The target is an RNA pyrophosphohydrolase from Streptomyces.

Target sequence: MTGTWLPPGEYIKTIAQATSYACLYFTDTAGRPVQLRATRAVETWQWPGGNMDPGESPWECAVRECREETGMAFEGEPRLLGAHFIRHQGEAWPANHIGFIFDGGTLTDEQIASFVLDPAEHTEVQVHSLEEWRAIMAPVNFGRLREIDAARRAGTVSYLER

Starting minibinder: MRRKYSEEEVAALRRRAREALRAAIRRVAESEDMSLEDLYFELQGGPEPYPEGPEAFIEMVEDMPAEPLERLLARVE

The predicted pose of the binder on its target:
Amino acid sequence: MTGTWLPPGEYIKTIAQATSYACLYFTDTAGRPVQLRATRAVETWQWPGGNMDPGESPWECAVRECREETGMAFEGEPRLLGAHFIRHQGEAWPANHIGFIFDGGTLTDEQIASFVLDPAEHTEVQVHSLEEWRAIMAPVNFGRLREIDAARRAGTVSYLER
Amino acid sequence: MRRKYSEEEVAALRRRAREALRAAIRRVAESEDMSLEDLYFELQGGPEPYPEGPEAFIEMVEDMPAEPLERLLARVE
Repeated sequence: MTGTWLPPGEYIKTIAQATSYACLYFTDTAGRPVQLRATRAVETWQWPGGNMDPGESPWECAVRECREETGMAFEGEPRLLGAHFIRHQGEAWPANHIGFIFDGGTLTDEQIASFVLDPAEHTEVQVHSLEEWRAIMAPVNFGRLREIDAARRAGTVSYLER
Repeated sequence: MRRKYSEEEVAALRRRAREALRAAIRRVAESEDMSLEDLYFELQGGPEPYPEGPEAFIEMVEDMPAEPLERLLARVE
């Protein structure tokens, strides 16, 4: 037994804190990954997604961000492809960060062409094979893409720390 | 469309990015208001896995393709 009881609001301060993000992984009907070109970030290519608001579940966040960033109302069910742990290492972000990567399934060319982007966040959509993405993305980021695509093909869930 | 870079062009971008990043790291090292972590956060726009220390930060450049190198240069030159 613990020697000292704390009220829940005090106790929560003594255990690990984390922020979270959630996103949807899409391919086209040929299995080629669909990614958004970030307007500002050095890491150029992203999945639709973002940080969870207070009170959101990861799934609610993924669907909301998808609508905000692509204009698409995603209608599927939550299907997790990966959990992504980012260890906090400094003052810029004083919390660990946990990603939830959900399966968006496949999109037709018409659906992809219908994306309405916010140019403050994303400038274009591109669709490439994995081999083509390998040539465009930094290796760490491509490794995450490859791992998530493999999880979808295998019907498994991947745990990522990079 | 996005231009394609030859291997020689990417190598030149990488050398230039390395120099610019070293200069930026030196400026950050002399600042009380900014850390290397703050610089990395600004470049990525969020809490991404980041390198520990200036040598690891510069080593990231060695693996970058052209467009990330261009974006880095735009921020730190």

None of these binders has been made or assayed, so every structure and every effect on binding is a prediction.

## Design 1: E42→L

In the binder's second helix, E42 forms a salt bridge with the target's R40. With E42→L, the modelled interaction gets weaker. The binder can no longer be placed reliably on the target. Leucine cannot pair with arginine's positive charge, which may account for the loss, and the starting design remains the template for further mutations.

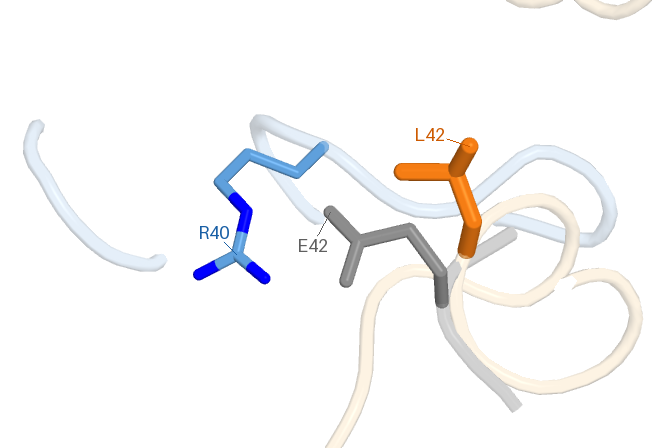
E42→L beside the target's R40, with the old side chain in gray, the new one in orange and target residues in blue. Dashes in these pictures mark polar contacts in a single prediction; some don't hold up in repeat predictions, and the text doesn't count them.

## Design 2: E67→K

E67→K reverses a charge in the binder's fourth helix, where glutamate pairs with the target's R37 and rests against its T44. Predicted binding weakens, and no dependable arrangement of the complex emerges. Lysine probably turns the attraction to R37 into repulsion, so E67 stays.

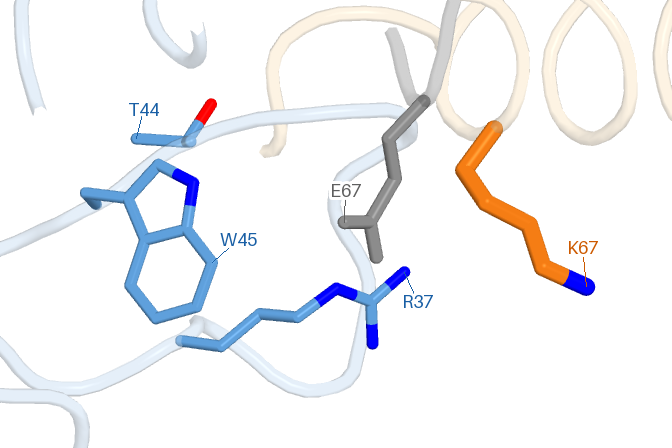
E67→K with the target's R37, T44 and W45.

## Design 3: E52→Q

The binder's loop residue E52 has no consistent contact with the target. E52→Q removes its charge while roughly preserving its shape. The modelled interaction is weaker, and the binder's position becomes uncertain. The contacts do not explain why, and the template is unchanged.

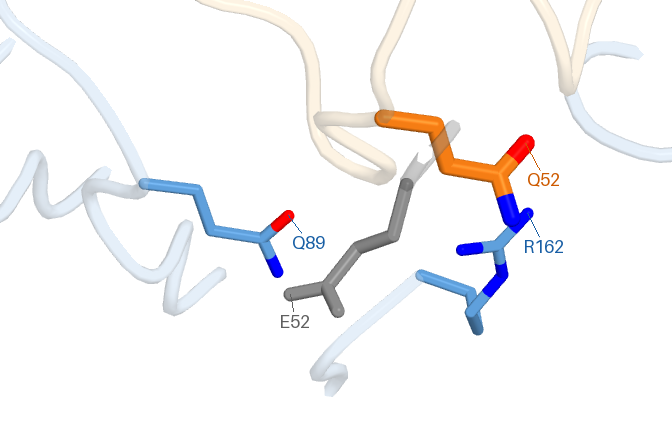
E52→Q laid onto the template's pose, with the target's Q89 and R162.

## Design 4: Y50→S

Y50, in the same binder loop, only grazes the target's Q89 and G90. Replacing its large ring with a small hydroxyl side chain, Y50→S, strengthens the modelled interaction, and this design becomes the template.

S50 makes no lasting contact itself. Instead, the binder's E37 now lies against the target's Q89, and the binder's D38 hydrogen-bonds to the backbone of the target's E91 and A92. Removing the ring may let the second helix settle against this target loop. The salt bridge from the binder's E42 to the target's R40 disappears, so that pairing is evidently dispensable here.

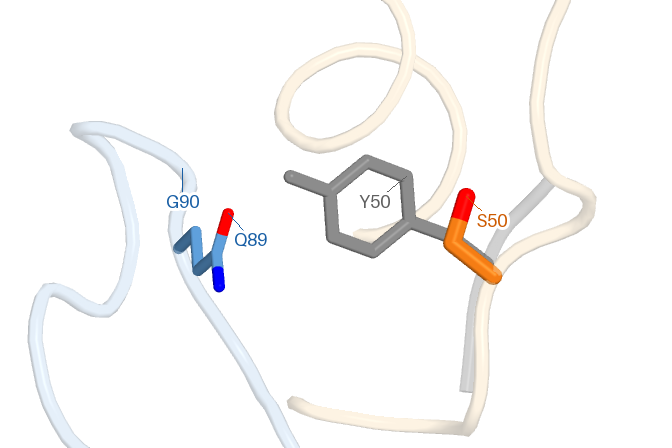
Y50→S near the target's Q89 and G90.

## Design 5: F41→L + L43→I

In the second helix, the binder's F41 packs against the target's A92 and W93. Its L43 lies against the target's V42, with a hydrogen bond between their backbones. F41→L + L43→I keeps both positions hydrophobic but changes their shapes.

The modelled interaction gets much weaker, with no trustworthy placement of the binder. Leucine lacks the flat ring that suits a tryptophan neighbour, and isoleucine branches close to the backbone, where it could disturb the hydrogen bond. Either may be responsible, and neither is kept.

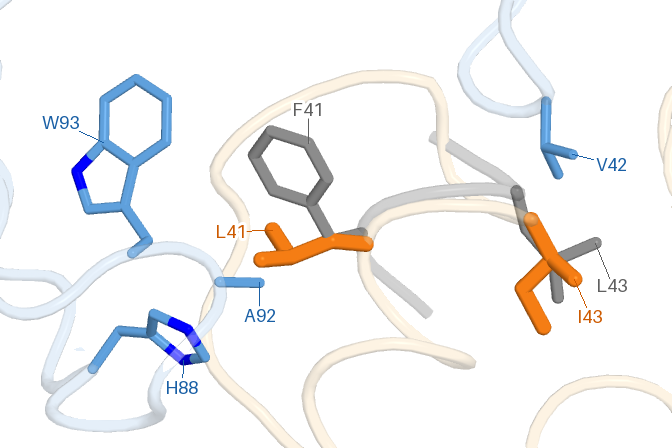
F41→L + L43→I with the target's V42, H88, A92 and W93.

## Design 6: F41→D + P47→L

The binder's F41 touches the target's A92 and W93, while its loop residue P47 sits against the target's W93 and H97. Under F41→D + P47→L, predicted binding falls sharply and the complex is poorly defined.

Aspartate brings a charge to a nonpolar contact, and leucine gives up the rigid proline ring that stacks well on aromatic side chains. Both could loosen the hold on W93, though their effects cannot be separated. The template keeps F41 and P47.

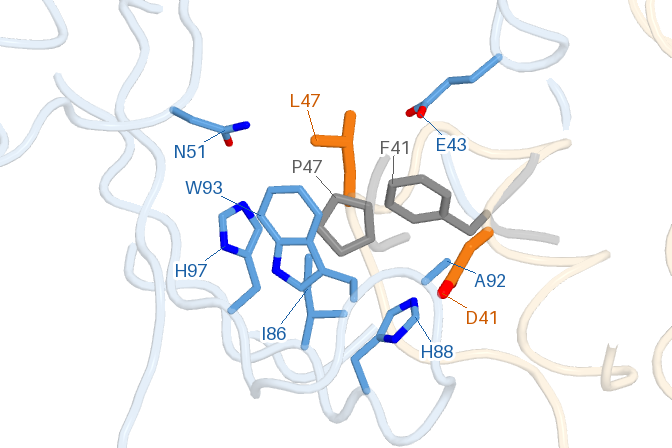
F41→D + P47→L laid onto the template's pose, with target residues including A92, W93 and H97.

## Design 7: E67→R

E67→R puts arginine in place of the binder glutamate that bridges to the target's R37 and touches its T44. The result is a far weaker modelled interaction, without a credible bound arrangement. As with lysine, a positive charge facing R37 is the likely problem, and the mutation is dropped.

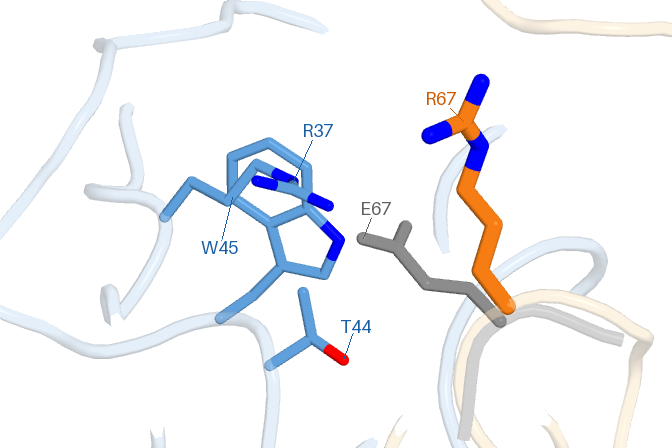
E67→R laid onto the template's pose, with the target's R37, T44 and W45.

## Design 8: P49→W

In the binder's loop, P49 rests on the target's I86 and R162. P49→W weakens the modelled interaction.

The tryptophan lies against the target's V42 instead, while the binder's P47 and S50 gain hydrogen bonds to the target's H88 and R87, respectively. The large ring probably cannot fit proline's place and rearranges the loop. New contacts need not compensate for old ones, and P49 is retained.

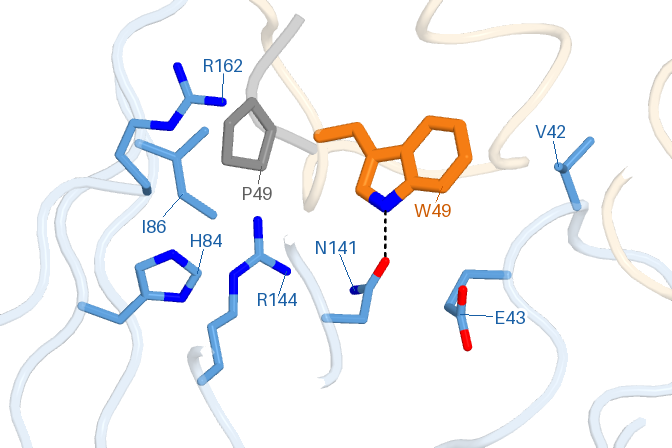
P49→W with target residues including V42, I86 and R162.

## Design 9: P68→W

P68, in the binder's fourth helix, brushes the target's V42, T44, I136 and A138. With P68→W, the modelled interaction gets stronger, making this the new template.

W68 packs against the target's V42, and the binder's M64 now meets the target's A138, although the binder's Q44 loses a hydrogen bond to the backbone of the target's E43. The broad ring plausibly fills a largely nonpolar space that proline left open.

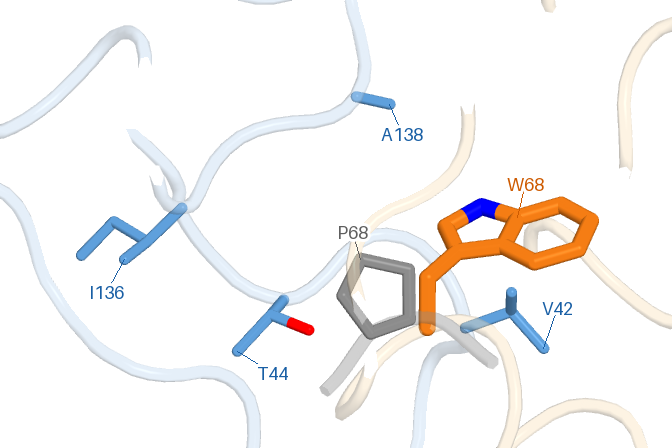
P68→W among the target's V42, T44, I136 and A138.

## Design 10: E67→L

E67→L makes the binder's salt-bridge partner for the target's R37 uncharged and hydrophobic. Predicted binding is much weaker, so the template stands.

The binder shifts, bringing L67 against the target's E43. Some contacts form, but the binder's D63 leaves the target's P139, and its R71 loses hydrogen bonds to the backbone of the target's A38 and A41. Since a neutral residue fares poorly too, avoiding repulsion seems insufficient: the salt bridge itself probably holds this helix in position.

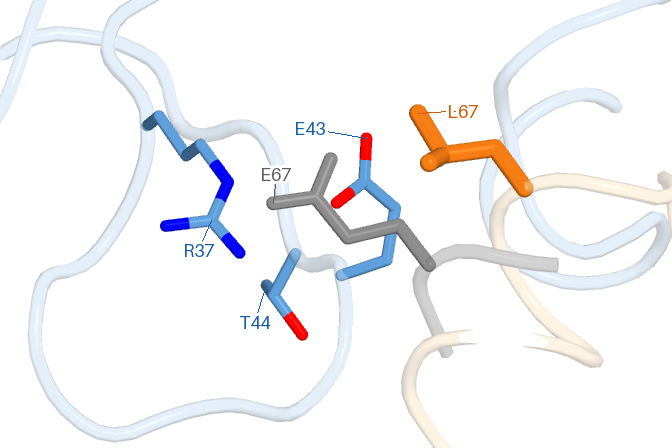
E67→L with the target's R37, E43 and T44.

## Design 11: M64→E

M64, in the loop before the binder's fourth helix, leans on the target's A138. After M64→E, the modelled interaction weakens greatly and the binder has no clear position. Alanine offers nothing to offset a charge, so glutamate is probably costly to bury there. Methionine stays.

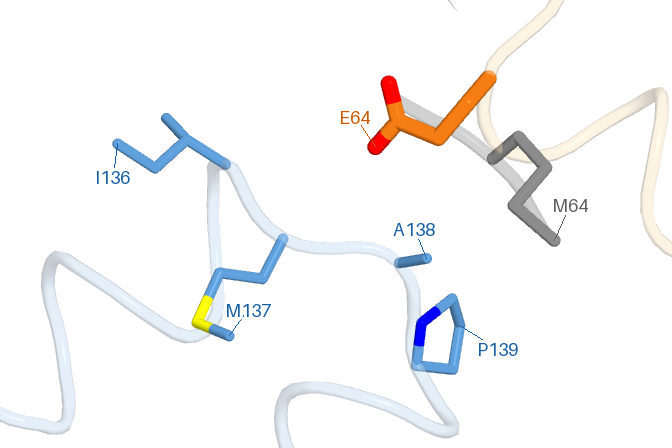
M64→E laid onto the template's pose, with the target's I136, M137, A138 and P139.

## Design 12: W68→Q

W68→Q exchanges the binder's ring on the target's V42 for a smaller, polar side chain. The modelled interaction becomes far weaker.

Q68 still touches V42 and adds a hydrogen bond to the target's E43. However, the binder's M64 comes away from the target's A138, and its E48 loses a salt bridge with the target's R144. A polar contact appears to be a poor substitute for tryptophan's bulk, and W68 is kept.

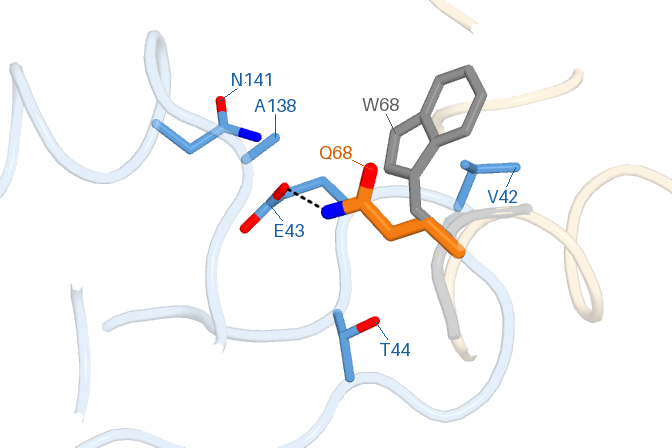
W68→Q with the target's V42, E43, T44, A138 and N141.

## Design 13: E37→D + D63→A

The binder's E37, in the second helix, packs against the target's Q89, and its D63, in the third, against the target's P139. E37→D + D63→A shortens both side chains and removes one charge. This brings a large drop in predicted binding, and neither mutation is carried forward.

D37 only skims the target's Q89, G90 and A92, whereas A63 still rests on P139. Lost reach at position 37 is one possible cause, but the missing charge at 63 could matter too.

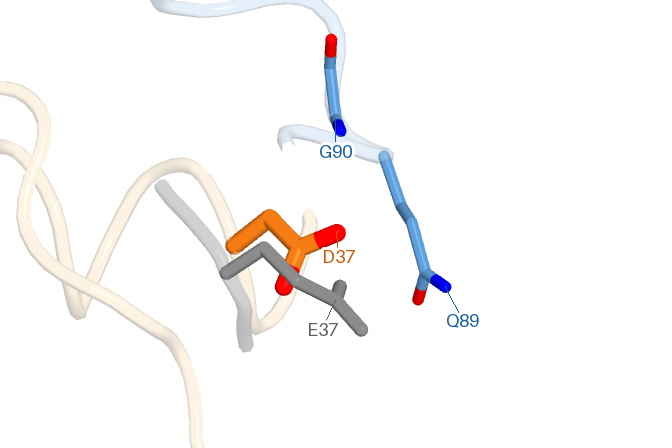
E37→D near the target's Q89 and G90.

## Design 14: F41→R + W68→L

F41→R + W68→L replaces the binder's aromatic rings at two sites: F41 on the target's A92 and W93, and W68 on its V42. The modelled interaction is much weaker, and how the binder would sit is unresolved. Arginine adds charge to a nonpolar contact and leucine covers less surface than tryptophan, but this pair alone cannot apportion the loss. The template is unchanged.

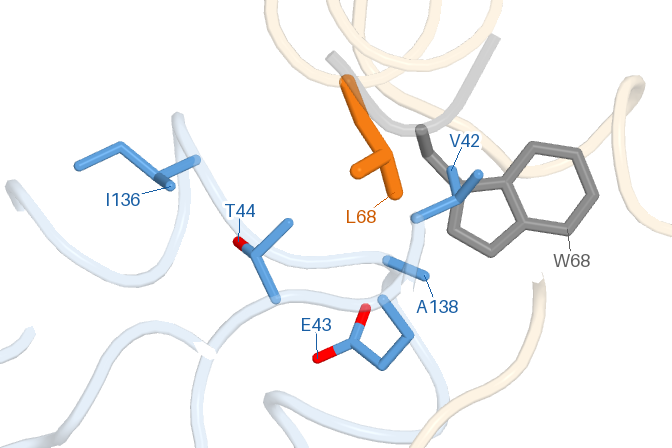
W68→L with the target's V42, E43, T44, I136 and A138.

## Design 15: W68→L

Here W68→L is made alone, again removing the binder's ring from the target's V42. Predicted binding weakens sharply, so this mutation needs no help from F41→R to cause a large loss.

L68 moves against the target's A138, which the binder's M64 no longer touches. The binder's R71 gains a hydrogen bond to the target's T44 but leaves V42. Taken with the glutamine result, this suggests that tryptophan's size and shape matter beyond its hydrophobicity. W68 remains.

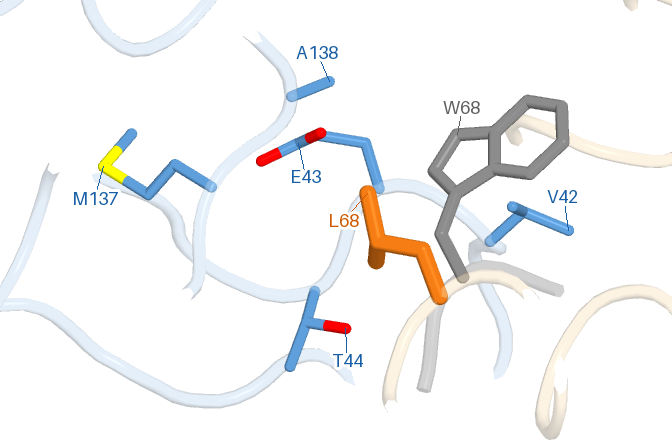
W68→L with the target's V42, E43, T44, M137 and A138.

## Design 16: E48→Y

The binder's loop residue E48 forms a salt bridge with the target's R144. E48→Y gives a weaker modelled interaction. Tyrosine makes only glancing contact with the target's I86 and Q89, apparently too little to replace the charge pair, and the template keeps its glutamate.

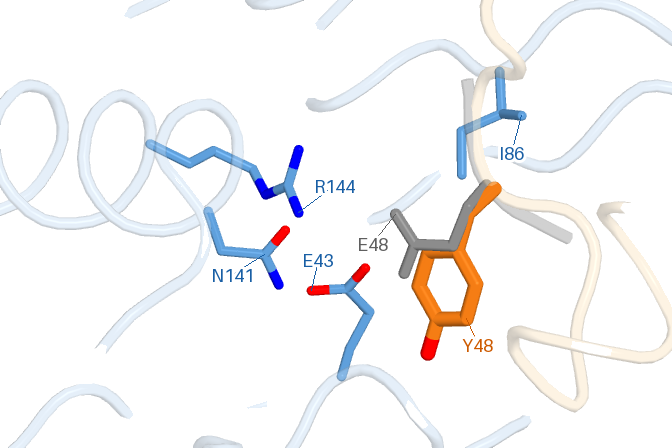
E48→Y with the target's E43, I86, N141 and R144.

## Design 17: R2→T

Near the binder's N terminus, R2 has no stable contact in the template, although in the starting design it lies near the target's like-charged R37. R2→T leaves the modelled interaction about the same. T2 hydrogen-bonds to the target's Q126, but a bond at an exposed chain end may gain little over bonding to water. The mutation is not adopted.

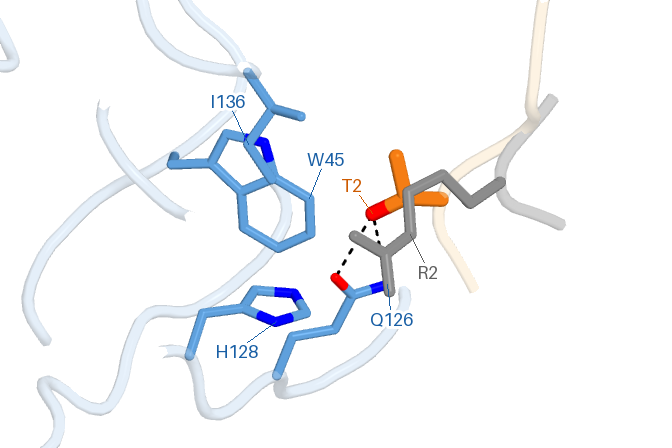
R2→T with the target's W45, Q126, H128 and I136.

## Design 18: R2→N + D38→G

The binder's R2 has no settled partner, while D38, in its second helix, touches the target's A92 and hydrogen-bonds to the backbone of the target's E91 and A92. With R2→N + D38→G, the modelled interaction grows stronger, and both mutations are kept.

N2 hydrogen-bonds to the target's R37 and Q126, while G38 only brushes A92. Asparagine's neutral amide may suit R37 better than another positive charge does, and glycine may ease crowding or remove repulsion near E91. Neither mutation is tried alone, so the credit cannot be assigned.

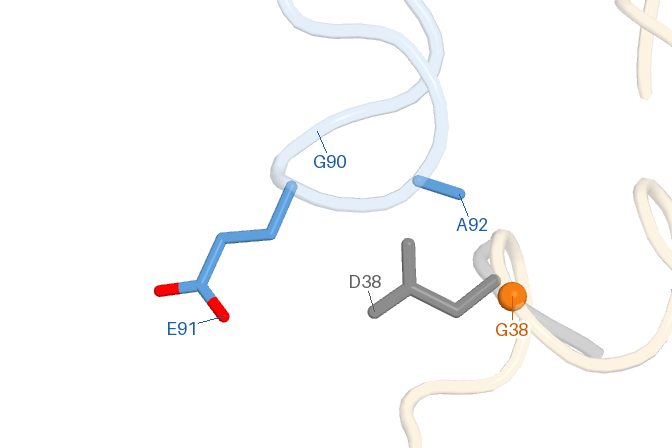
D38→G beside the target's G90, E91 and A92.

## What the predictions favor

The best design carries R2→N + D38→G + Y50→S + P68→W. Its modelled interaction is far stronger than the starting design's, and its interface is predicted with confidence.

Final sequence: MNRKYSEEEVAALRRRAREALRAAIRRVAESEDMSLEGLYFELQGGPEPSPEGPEAFIEMVEDMPAEWLERLLARVE

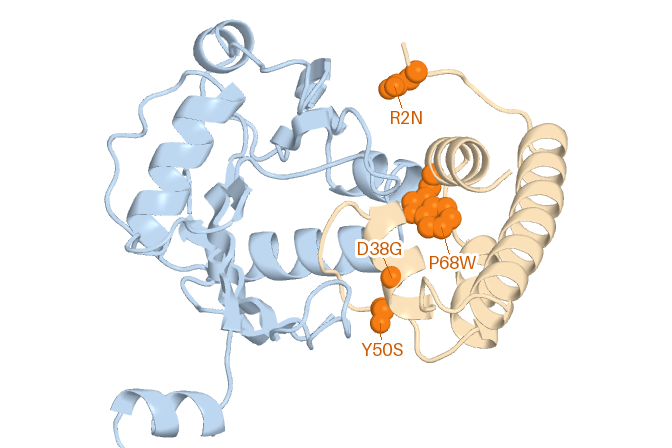
The final complex, with the target in pale blue, the binder in pale orange and the side chains that differ from the start as orange spheres.

The predictions favor acidic binder residues facing the target's R37 and R144, supplied by E67 and E48, respectively. They also favor a large aromatic ring at binder position 68 against the target's V42, a nonpolar M64 on its A138 and P139, and a compact P49 on its I86 and R162.

The binder's F41 and P47 cover the target's W93, its L43 pairs with the backbone of the target's V42, and its E37 and D63 meet the target's Q89 and P139. These are best preserved, though they are only changed in pairs. The binder's R71 and R75 hydrogen-bond to the target's backbone at A38, R40 and A41 but are never varied. Serine is preferred to tyrosine at binder position 50, and N2 with G38 is favored as a combination.

The changes to avoid are a positive or hydrophobic residue at binder position 67, tyrosine at 48, a negative charge at 64, tryptophan at 49, and leucine or glutamine in place of W68. Removing the charge at 42 or 52 also weakens predicted binding in the starting design, although neither is among the final design's steady contacts.